# Learning a Binder Interface by Replacement

Target, a transcriptional regulator from Sphingomonadaceae: MAQDDQAPIAAHALQLALKAAGDNQSELARVCGCSQGAVWQMLNKPQPRLSHLYVLKVEQAYGIPRHLLRPDIYPRPIEAVQTDQVQAA

Starting binder, a 93-residue minibinder: PNFRFFDEFKDGITEENLKRLKNLFKEYYEELKKARKNGDEKKVKEVRKAAVEATFDIARPDFVRRLKKEGVSEKRAQRKIDVEYEVELLEAQ

The predicted pose of the binder on its target:
Amino acid sequence: MAQDDQAPIAAHALQLALKAAGDNQSELARVCGCSQGAVWQMLNKPQPRLSHLYVLKVEQAYGIPRHLLRPDIYPRPIEAVQTDQVQAA
Amino acid sequence: PNFRFFDEFKDGITEENLKRLKNLFKEYYEELKKARKNGDEKKVKEVRKAAVEATFDIARPDFVRRLKKEGVSEKRAQRKIDVEYEVELLEAQ
């Protein structure tokens, strides 16, 4: 995955975490174990992304994979490409 | 595909909808094969996204029923399914 594509993916995944929290920054903060202000800061950076400190907590709480939340840290697993090797249903 | 959500919930899908999904995946597989033979990566992504969209359109009622059986409210079930749908769309890119 090209590095230029990673920033839009991470920003979208952070927005999905907020959506999973009911569009409530305080609830997302509770899940992360951080302040609402820290959530606000992550959302308002020029390239929004979830801090590495909270990635596994958000994945556990909402099922959003770590490789989408921080593709710069976590490589896409091999099973993600199995979609193209499609198991006939 | 790597529909992790689908794999977790497939036992709750009706026989009728499983048949629809089987037919969908046959068409999806043939379209992917053609697109790859032509080197058309834009088409590959389009076919993957279409398959995700159609899968959730077909199976959403079954996912809702399964989540409600587990005690999740209708509103929270739909929200969880919407998040999982968007995750699968990101995976398809």
């Amino acid at each position: 995955m090209a590095q230029d594509d990673q920033a839009p993916i991470a920003a979208h995944a952070l927005q999905l975490a907020l959506k999973a929290a009911g569009d409530n920054q305080s609830e997302l903060a509770r899940v992360c174990g951080c302040s609402q202000g820290a959530v606000w800061q992550m959302l308002n950076k020029p390239q929004p992304r979830l801090s590495h400190l909270y990635v596994l907590k958000v994945e556990q709480a909402y099922g959003i994979p770590r490789h989408l939340l921080r593709p710069d840290i976590y490589p896409r697993p091999i099973e993600a490409v199995q979609t193209d090797q499609v198991q006939a249903a | 595909p790597n529909f992790r959500f689908f794999d977790e919930f497939k036992d709750g899908i009706t026989e009728e909808n499983l048949k629809r999904l089987k037919n969908l995946f046959k068409e999806y597989y043939e379209e992917l094969k053609k697109a790859r033979k032509n080197g058309d990566e834009k088409k590959v992504k389009e076919v993957r996204k279409a398959a995700v969209e159609a899968t959730f359109d077909i199976a959403r009622p079954d996912f809702v029923r399964r989540l409600k059986k587990e005690g999740v409210s209708e509103k929270r079930a739909q929200r969880k399914i919407d998040v999982e749908y968007e995750v699968e769309l990101l995976e398809a890119q």

Every structure and every effect on binding described here was computed from models, not measured, so each should be read as a prediction.

## Trial 1: Y29V/V87L

The starting binder was the first template. Its Y29, on helix 2, lay against the target's V86, and its V87, on helix 4, rested on the target's I64 and P65. The variant replaced the tyrosine with valine and lengthened V87 to leucine.

Y29V/V87L was predicted to be strongly unfavorable for binding, so the template stayed as it was. The model did not settle on a trustworthy placement, so the new contacts can't be read. One plausible reason is size: leucine is bulkier than valine and may have fitted poorly beside I64 and P65.

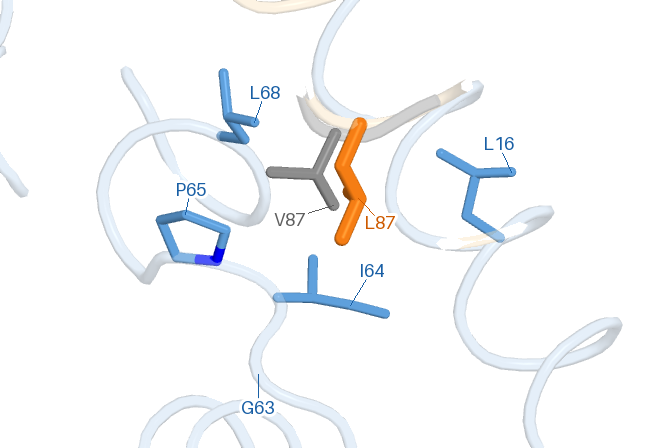
Close-up of V87L, with the binder's old side chain in gray, the new one in orange, and the target's L16, G63, I64, P65 and L68 in blue. Here and below, any dashes link polar atoms that lie close in one sampled model; the text goes by what most predictions agree on, which may be fewer bonds.

## Trial 2: F25E/Y28M/V83Q

Two of these replacements were on helix 2 and one on helix 4. F25 only grazed the target's A89, while the side chain of Y28 hydrogen-bonded to the backbone of the target's T83. V83 nestled against the target's K19, A20 and I64.

Bottom line on F25E/Y28M/V83Q: much poorer binding, as predicted. The template was kept. Again the variant's placement was too uncertain to give contacts. Glutamine is longer and more polar than valine, which may have suited the largely nonpolar surroundings of V83 badly, but the three replacements were not separated.

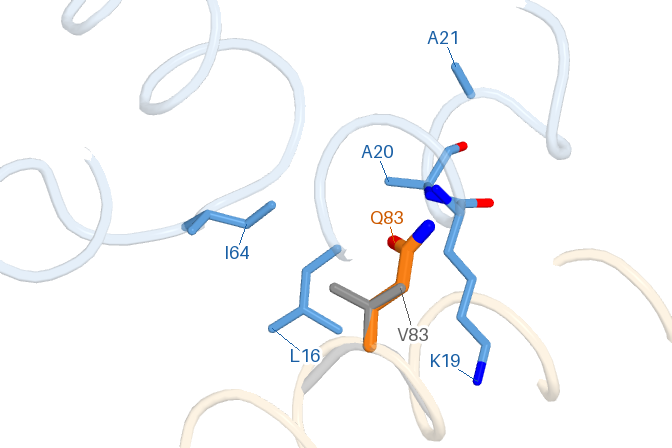
Close-up of V83Q, with the variant laid onto the earlier design's pose and the target's L16, K19, A20, A21 and I64 drawn.

## Trial 3: P1Q/N2H/Y28S

This variant changed the binder's first two residues, both in a loop, along with Y28. P1 rested on the target's T83, N2 came just within reach of the target's A80 and T83, and Y28 held its side-chain hydrogen bond to the backbone of T83.

Against the template, P1Q/N2H/Y28S was predicted to leave a far poorer binder, and none of it was carried forward. No reliable placement emerged. Serine has a hydroxyl group, as tyrosine does, but is much shorter, so it probably could not reach T83 in the same way.

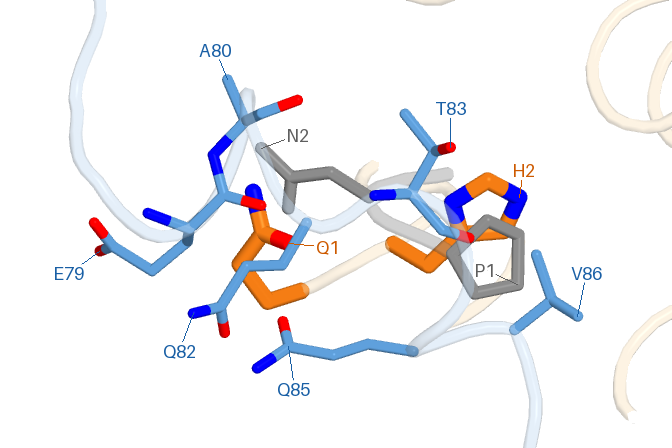
Close-up of P1Q and N2H, with the target's E79, A80, Q82, T83, Q85 and V86 drawn.

## Trial 4: P1H/Y28V/L32K

P1 and Y28 were changed again, to different residues, and L32 on helix 2 became lysine. In the template, P1 and Y28 both met the target's T83, while L32 sat at the edge of contact with the target's T83 and D84.

The P1H/Y28V/L32K variant, modelled in complex with the target, was seemingly a much weaker binder. The template did not change. The model gave no dependable contacts for the new residues. Valine has no polar group in its side chain, so it could not have replaced tyrosine's hydrogen bond, which may be part of the explanation.

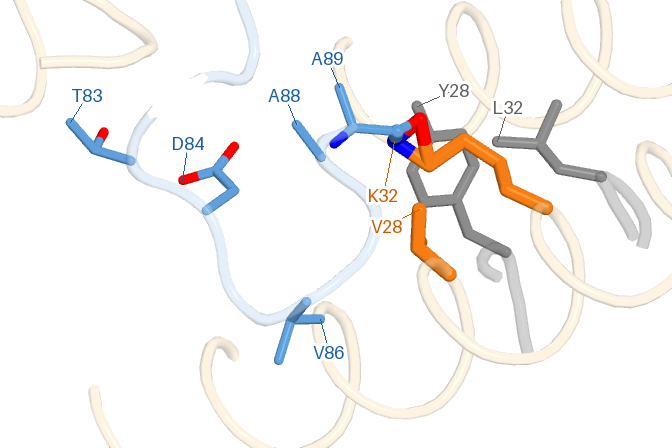
Close-up of Y28V and L32K, with the target's T83, D84, V86, A88 and A89 drawn.

## Trial 5: I81V/E91A

Both replacements were on helix 4. I81 had no lasting contact with the target. E91 had several: its side chain hydrogen-bonded to the target's H67 and formed a salt bridge with the target's R76, its backbone hydrogen-bonded to R76, and it rested against the target's L68.

I81V/E91A was predicted to be favorable for binding, a plain improvement, and both replacements entered the template. A91 kept only the contact with L68. The binder moved somewhat on the target, and its L90 now also met the target's I9 and A13. Those added nonpolar contacts may have outweighed the lost polar ones, though the trial can't divide the credit between the two replacements.

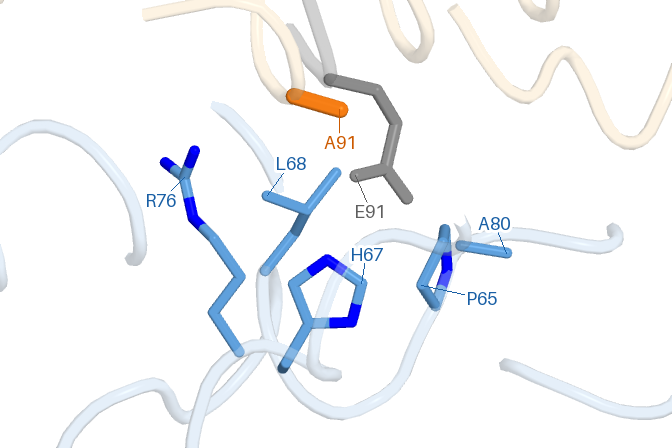
Close-up of E91A, with the target's P65, H67, L68, R76 and A80 drawn.

## Trial 6: R48K/V72L

In the new template, R48 on helix 3 formed a salt bridge with the target's E79. V72, in a loop, did not touch the target. The variant exchanged one positively charged residue for another and enlarged the valine.

Bottom line on R48K/V72L: much poorer binding was predicted, and the template was retained. Yet K48 kept the salt bridge with E79, L72 remained away from the target, and the binder's F6 gained contact with the target's A89. These contacts do not explain the loss.

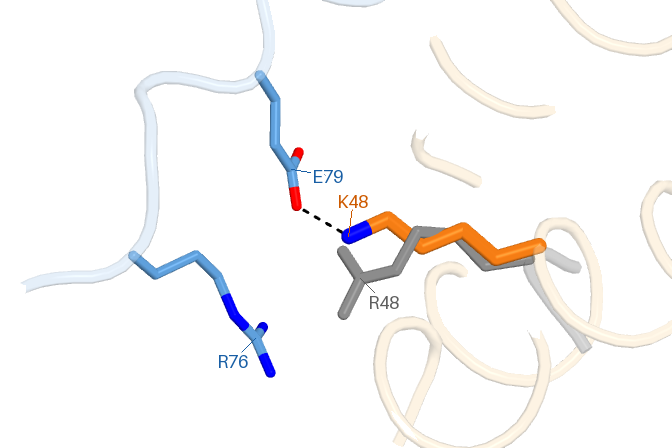
Close-up of R48K, with the target's R76 and E79 drawn.

## Trial 7: F25R/Y28S/E84Q

After the earlier shift, F25 rested on the target's V86 and Y28 no longer had a lasting contact. E84, on helix 4, only skimmed the target's Y62 and G63.

Against the template, F25R/Y28S/E84Q was predicted to leave a far poorer binder, so all three replacements were dropped. R25 used its side chain to hydrogen-bond to the backbone of the target's Q85, but the contact with V86 was gone. S28 and Q84 behaved much like the residues they replaced. Giving up a nonpolar aromatic contact for a charged side chain may have been a poor exchange here.

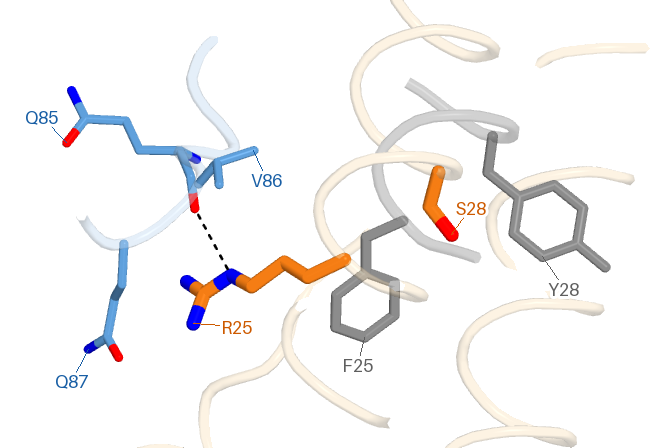
Close-up of F25R and Y28S, with the target's Q85, V86 and Q87 drawn.

## Trial 8: R48Q/R79S

Two arginines were replaced by uncharged residues. R48 held its salt bridge with the target's E79, and R79, on helix 4, lay against the target's G22.

The R48Q/R79S variant, modelled in complex with the target, was seemingly a much weaker binder, and the template stood. Q48 made no lasting contact, S79 only came near the target's K19, and the binder moved. Serine is far shorter than arginine and may simply have been unable to cover G22.

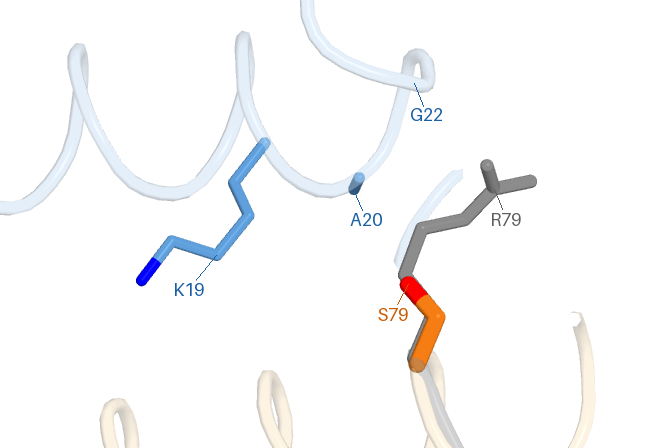
Close-up of R79S, with the target's K19, A20 and G22 drawn.

## Trial 9: R79A/D82G

R79 was tested again, now as alanine, together with D82 one helical turn further along helix 4. R79 still lay against the target's G22, and D82 was only marginally in contact with the target's K19.

R79A/D82G was predicted to be strongly unfavorable for binding, leaving the template intact. The variant had no dependable placement. Alanine, like serine, lacks both the length and the charge of arginine, a likely handicap at position 79, although D82G may have contributed.

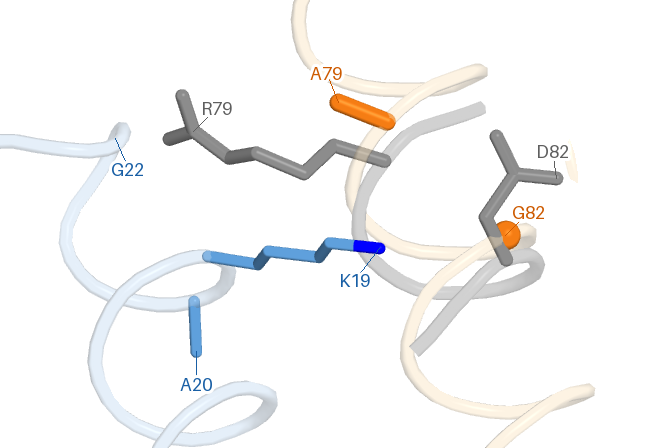
Close-up of R79A and D82G, with the target's K19, A20 and G22 drawn.

## Trial 10: L18E/K26L/A91K

L18 and K26, both on helix 2, had no lasting contact with the target. A91, the alanine brought in earlier, rested on the target's L68.

Bottom line on L18E/K26L/A91K: much poorer binding was predicted, and the template was unchanged. E18 and L26 still made no lasting contact. K91 had only a weak brush with the target's L68 and R76, and the binder shifted. Lysine and R76 are both positively charged, so repulsion may have played a part.

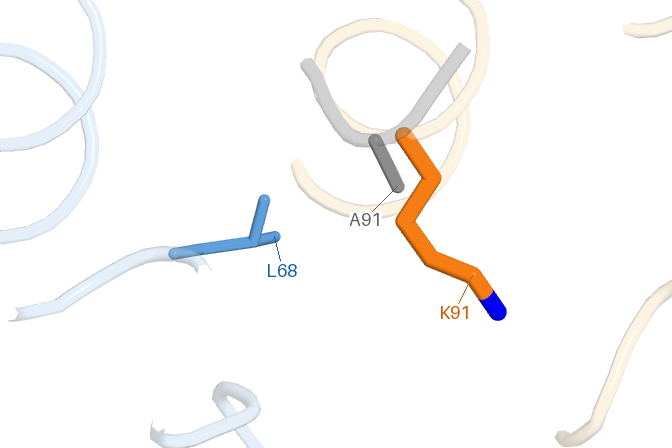
Close-up of A91K, with the target's L68 drawn.

## Trial 11: Y29F/R79W/E84I

Y29 was now just grazing the target's D84. R79 lay against the target's G22, and E84 remained on the fringe of the target's Y62 and G63. The variant removed a hydroxyl group, an arginine and a glutamate, leaving a nonpolar or aromatic residue at each position.

Against the template, Y29F/R79W/E84I was predicted to leave a far poorer binder, and it was set aside. Its placement was unreliable. Tryptophan is large but has no positive charge, so bulk alone was probably not enough to replace R79.

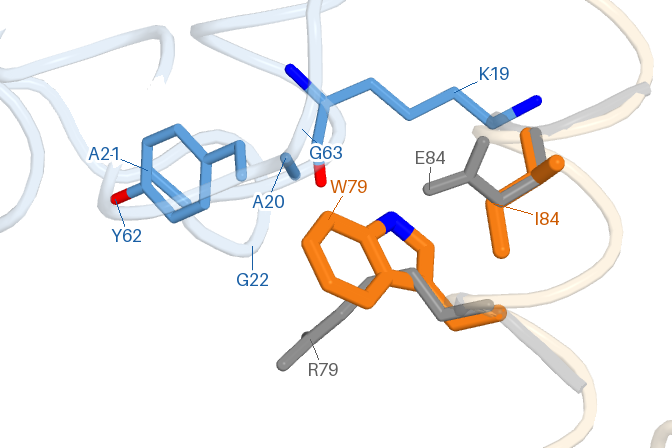
Close-up of R79W and E84I, with the variant laid onto the earlier design's pose and the target's K19, A20, A21, G22, Y62 and G63 drawn.

## Trial 12: K22L/A91Y

K22, on helix 2, rested on the target's A89, and A91 on the target's L68. The variant made K22 nonpolar and A91 much larger.

The K22L/A91Y variant, modelled in complex with the target, was seemingly a much weaker binder. The template carried on without it. No trustworthy contacts were available. Tyrosine may have been too large for the space alanine occupied beside L68, but K22L could also have contributed.

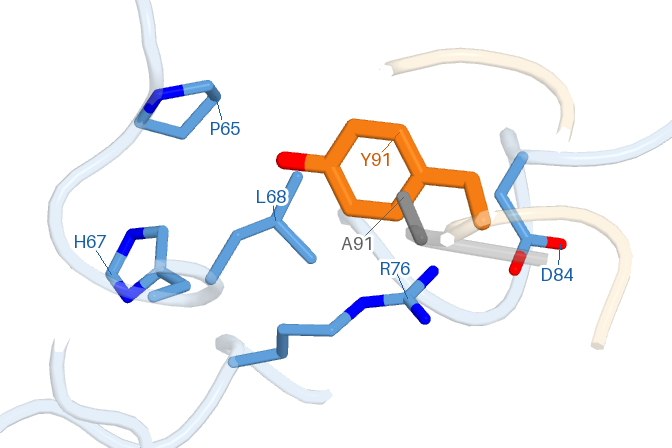
Close-up of A91Y, with the target's P65, H67, L68, R76 and D84 drawn.

## Trial 13: R48K/V72L/E84Q

This variant repeated the pair from Trial 6 and added E84Q. In the template, R48 formed its salt bridge with the target's E79, V72 was away from the target, and E84 just skimmed the target's Y62 and G63.

R48K/V72L/E84Q was predicted to be favorable for binding, again a plain improvement, and all three replacements joined the template. K48 lost the steady contact with E79, but Q84 gained a side-chain hydrogen bond to the backbone of Y62, and E86 formed a salt bridge with the target's K19. Since the pair without E84Q had fared much worse, glutamine appears to have made the difference in this setting, perhaps because its neutral amide suits a backbone partner.

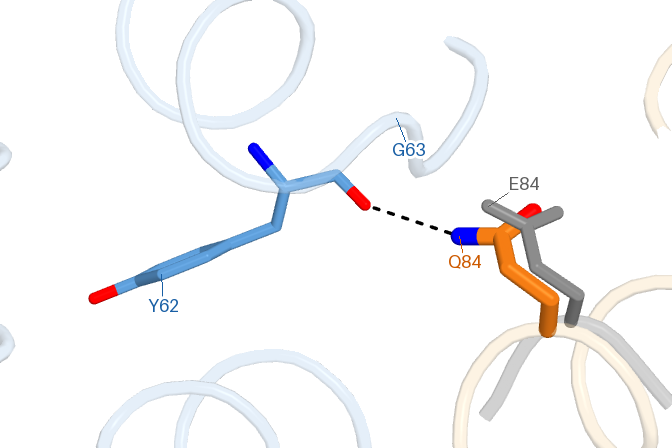
Close-up of E84Q, with the target's Y62 and G63 drawn.

## Trial 14: K80W/V83M/V87Y

All three replacements were on helix 4. K80 came close to the target's Y62, V83 rested on the target's K19 and A20, and V87 lay against the target's I64 and P65.

Bottom line on K80W/V83M/V87Y: poorer binding was predicted, and the template was kept. The binder adopted a different placement, in which none of the three new residues had a lasting contact. Methionine and tyrosine are both larger than valine, so crowding along this face of the helix is a reasonable suspicion.

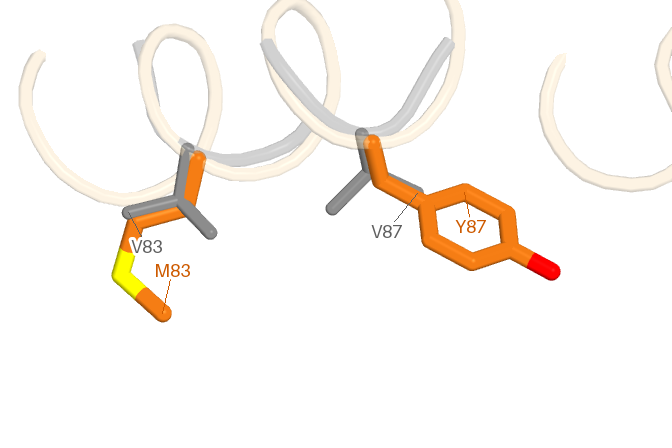
Close-up of V83M and V87Y, with the old binder laid onto the new pose and no target residue close enough to be drawn.

## Trial 15: P1Q/E31K/A51L

P1 was in a loop, E31 on helix 2 and A51 on helix 3. None had a lasting contact with the target in the template.

Against the template, P1Q/E31K/A51L was predicted to leave a better binder, by a plain margin, and all three replacements were carried forward. Q1 came only lightly into contact with the target's A80, while K31 and L51 stayed clear of the target. The contacts don't account for the gain or show which replacement mattered.

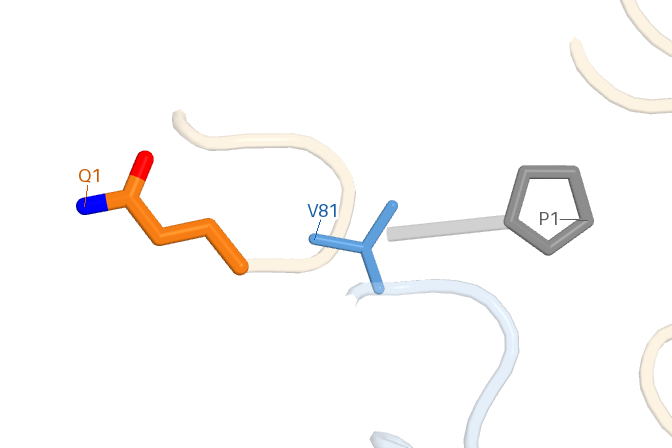
Close-up of P1Q, with the old binder laid onto the new pose and the target's V81 drawn.

## Trial 16: R79Q/E86D/L90V

These were three helix 4 positions facing the target. R79 hydrogen-bonded through its side chain to the backbone of the target's A20 and rested on G22. E86 lay against the target's L16, and L90 met the target's I9, H12, A13 and L68.

The R79Q/E86D/L90V variant, modelled in complex with the target, was seemingly a much weaker binder, so the template was left alone. Q79 hydrogen-bonded to the backbone of the target's K19 instead, and D86 added a salt bridge with K19. But V90 kept only H12 and L68, A91 lost L68, and the binder shifted. Valine's shorter side chain probably filled the space less well than leucine's.

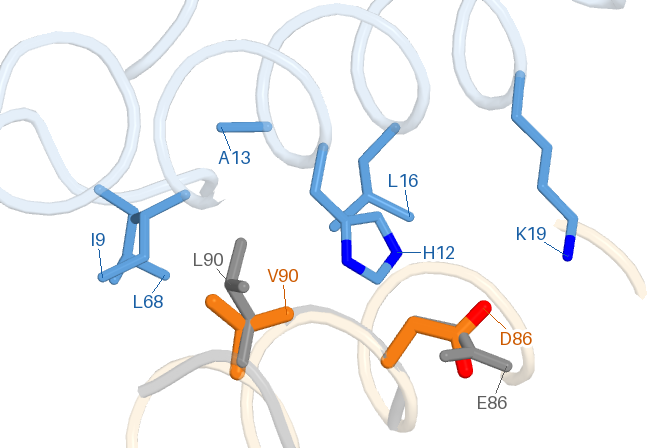
Close-up of E86D and L90V, with the target's I9, H12, A13, L16, K19 and L68 drawn.

## The best design

The best design was the variant from Trial 15, predicted to bind far better than the starting binder. It carried P1Q, E31K, R48K, A51L, V72L, I81V, E84Q and E91A.

Final binder: QNFRFFDEFKDGITEENLKRLKNLFKEYYEKLKKARKNGDEKKVKEVKKALVEATFDIARPDFVRRLKKEGLSEKRAQRKVDVQYEVELLAAQ

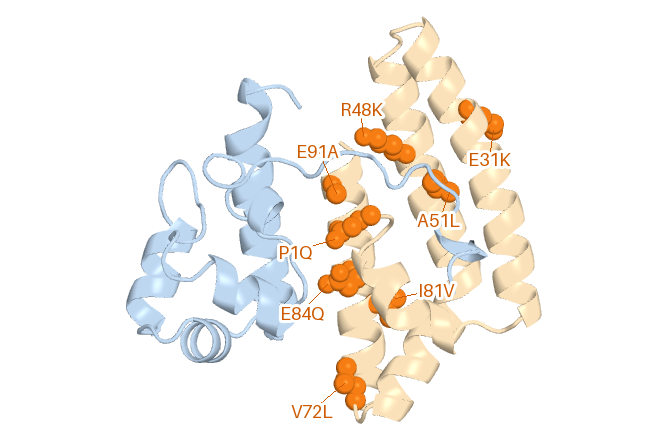
The whole final complex, with the target in pale blue, the binder in pale orange, and the side chains that differ from the start as orange spheres.

## What this target wants from a binder

The predictions favor a helix 4 that presents a mostly nonpolar face. L90 should stay leucine, to reach the target's I9, H12, A13 and L68. V83 and V87 are best left as valine: the longer or larger replacements tried there all came in losing variants. At position 91, small alanine is favored beside L68, while lysine and tyrosine appeared only in losing variants.

Around that face, a few polar residues seem valuable. R79 should remain arginine, since serine, alanine, tryptophan and glutamine all accompanied large predicted losses. Glutamine at 84 is favored together with K48 and L72, where it can hydrogen-bond to the target's backbone near Y62 and G63. It did not rescue the variant containing F25R and Y28S.

On helix 2, the predictions favor keeping F25 aromatic and nonpolar against the target's V86, and leaving Y28 and Y29 as tyrosine. K22 is also the safer choice over leucine. Most of these positions were changed only in company, so the advice marks what to protect first, not the proven effect of any single residue.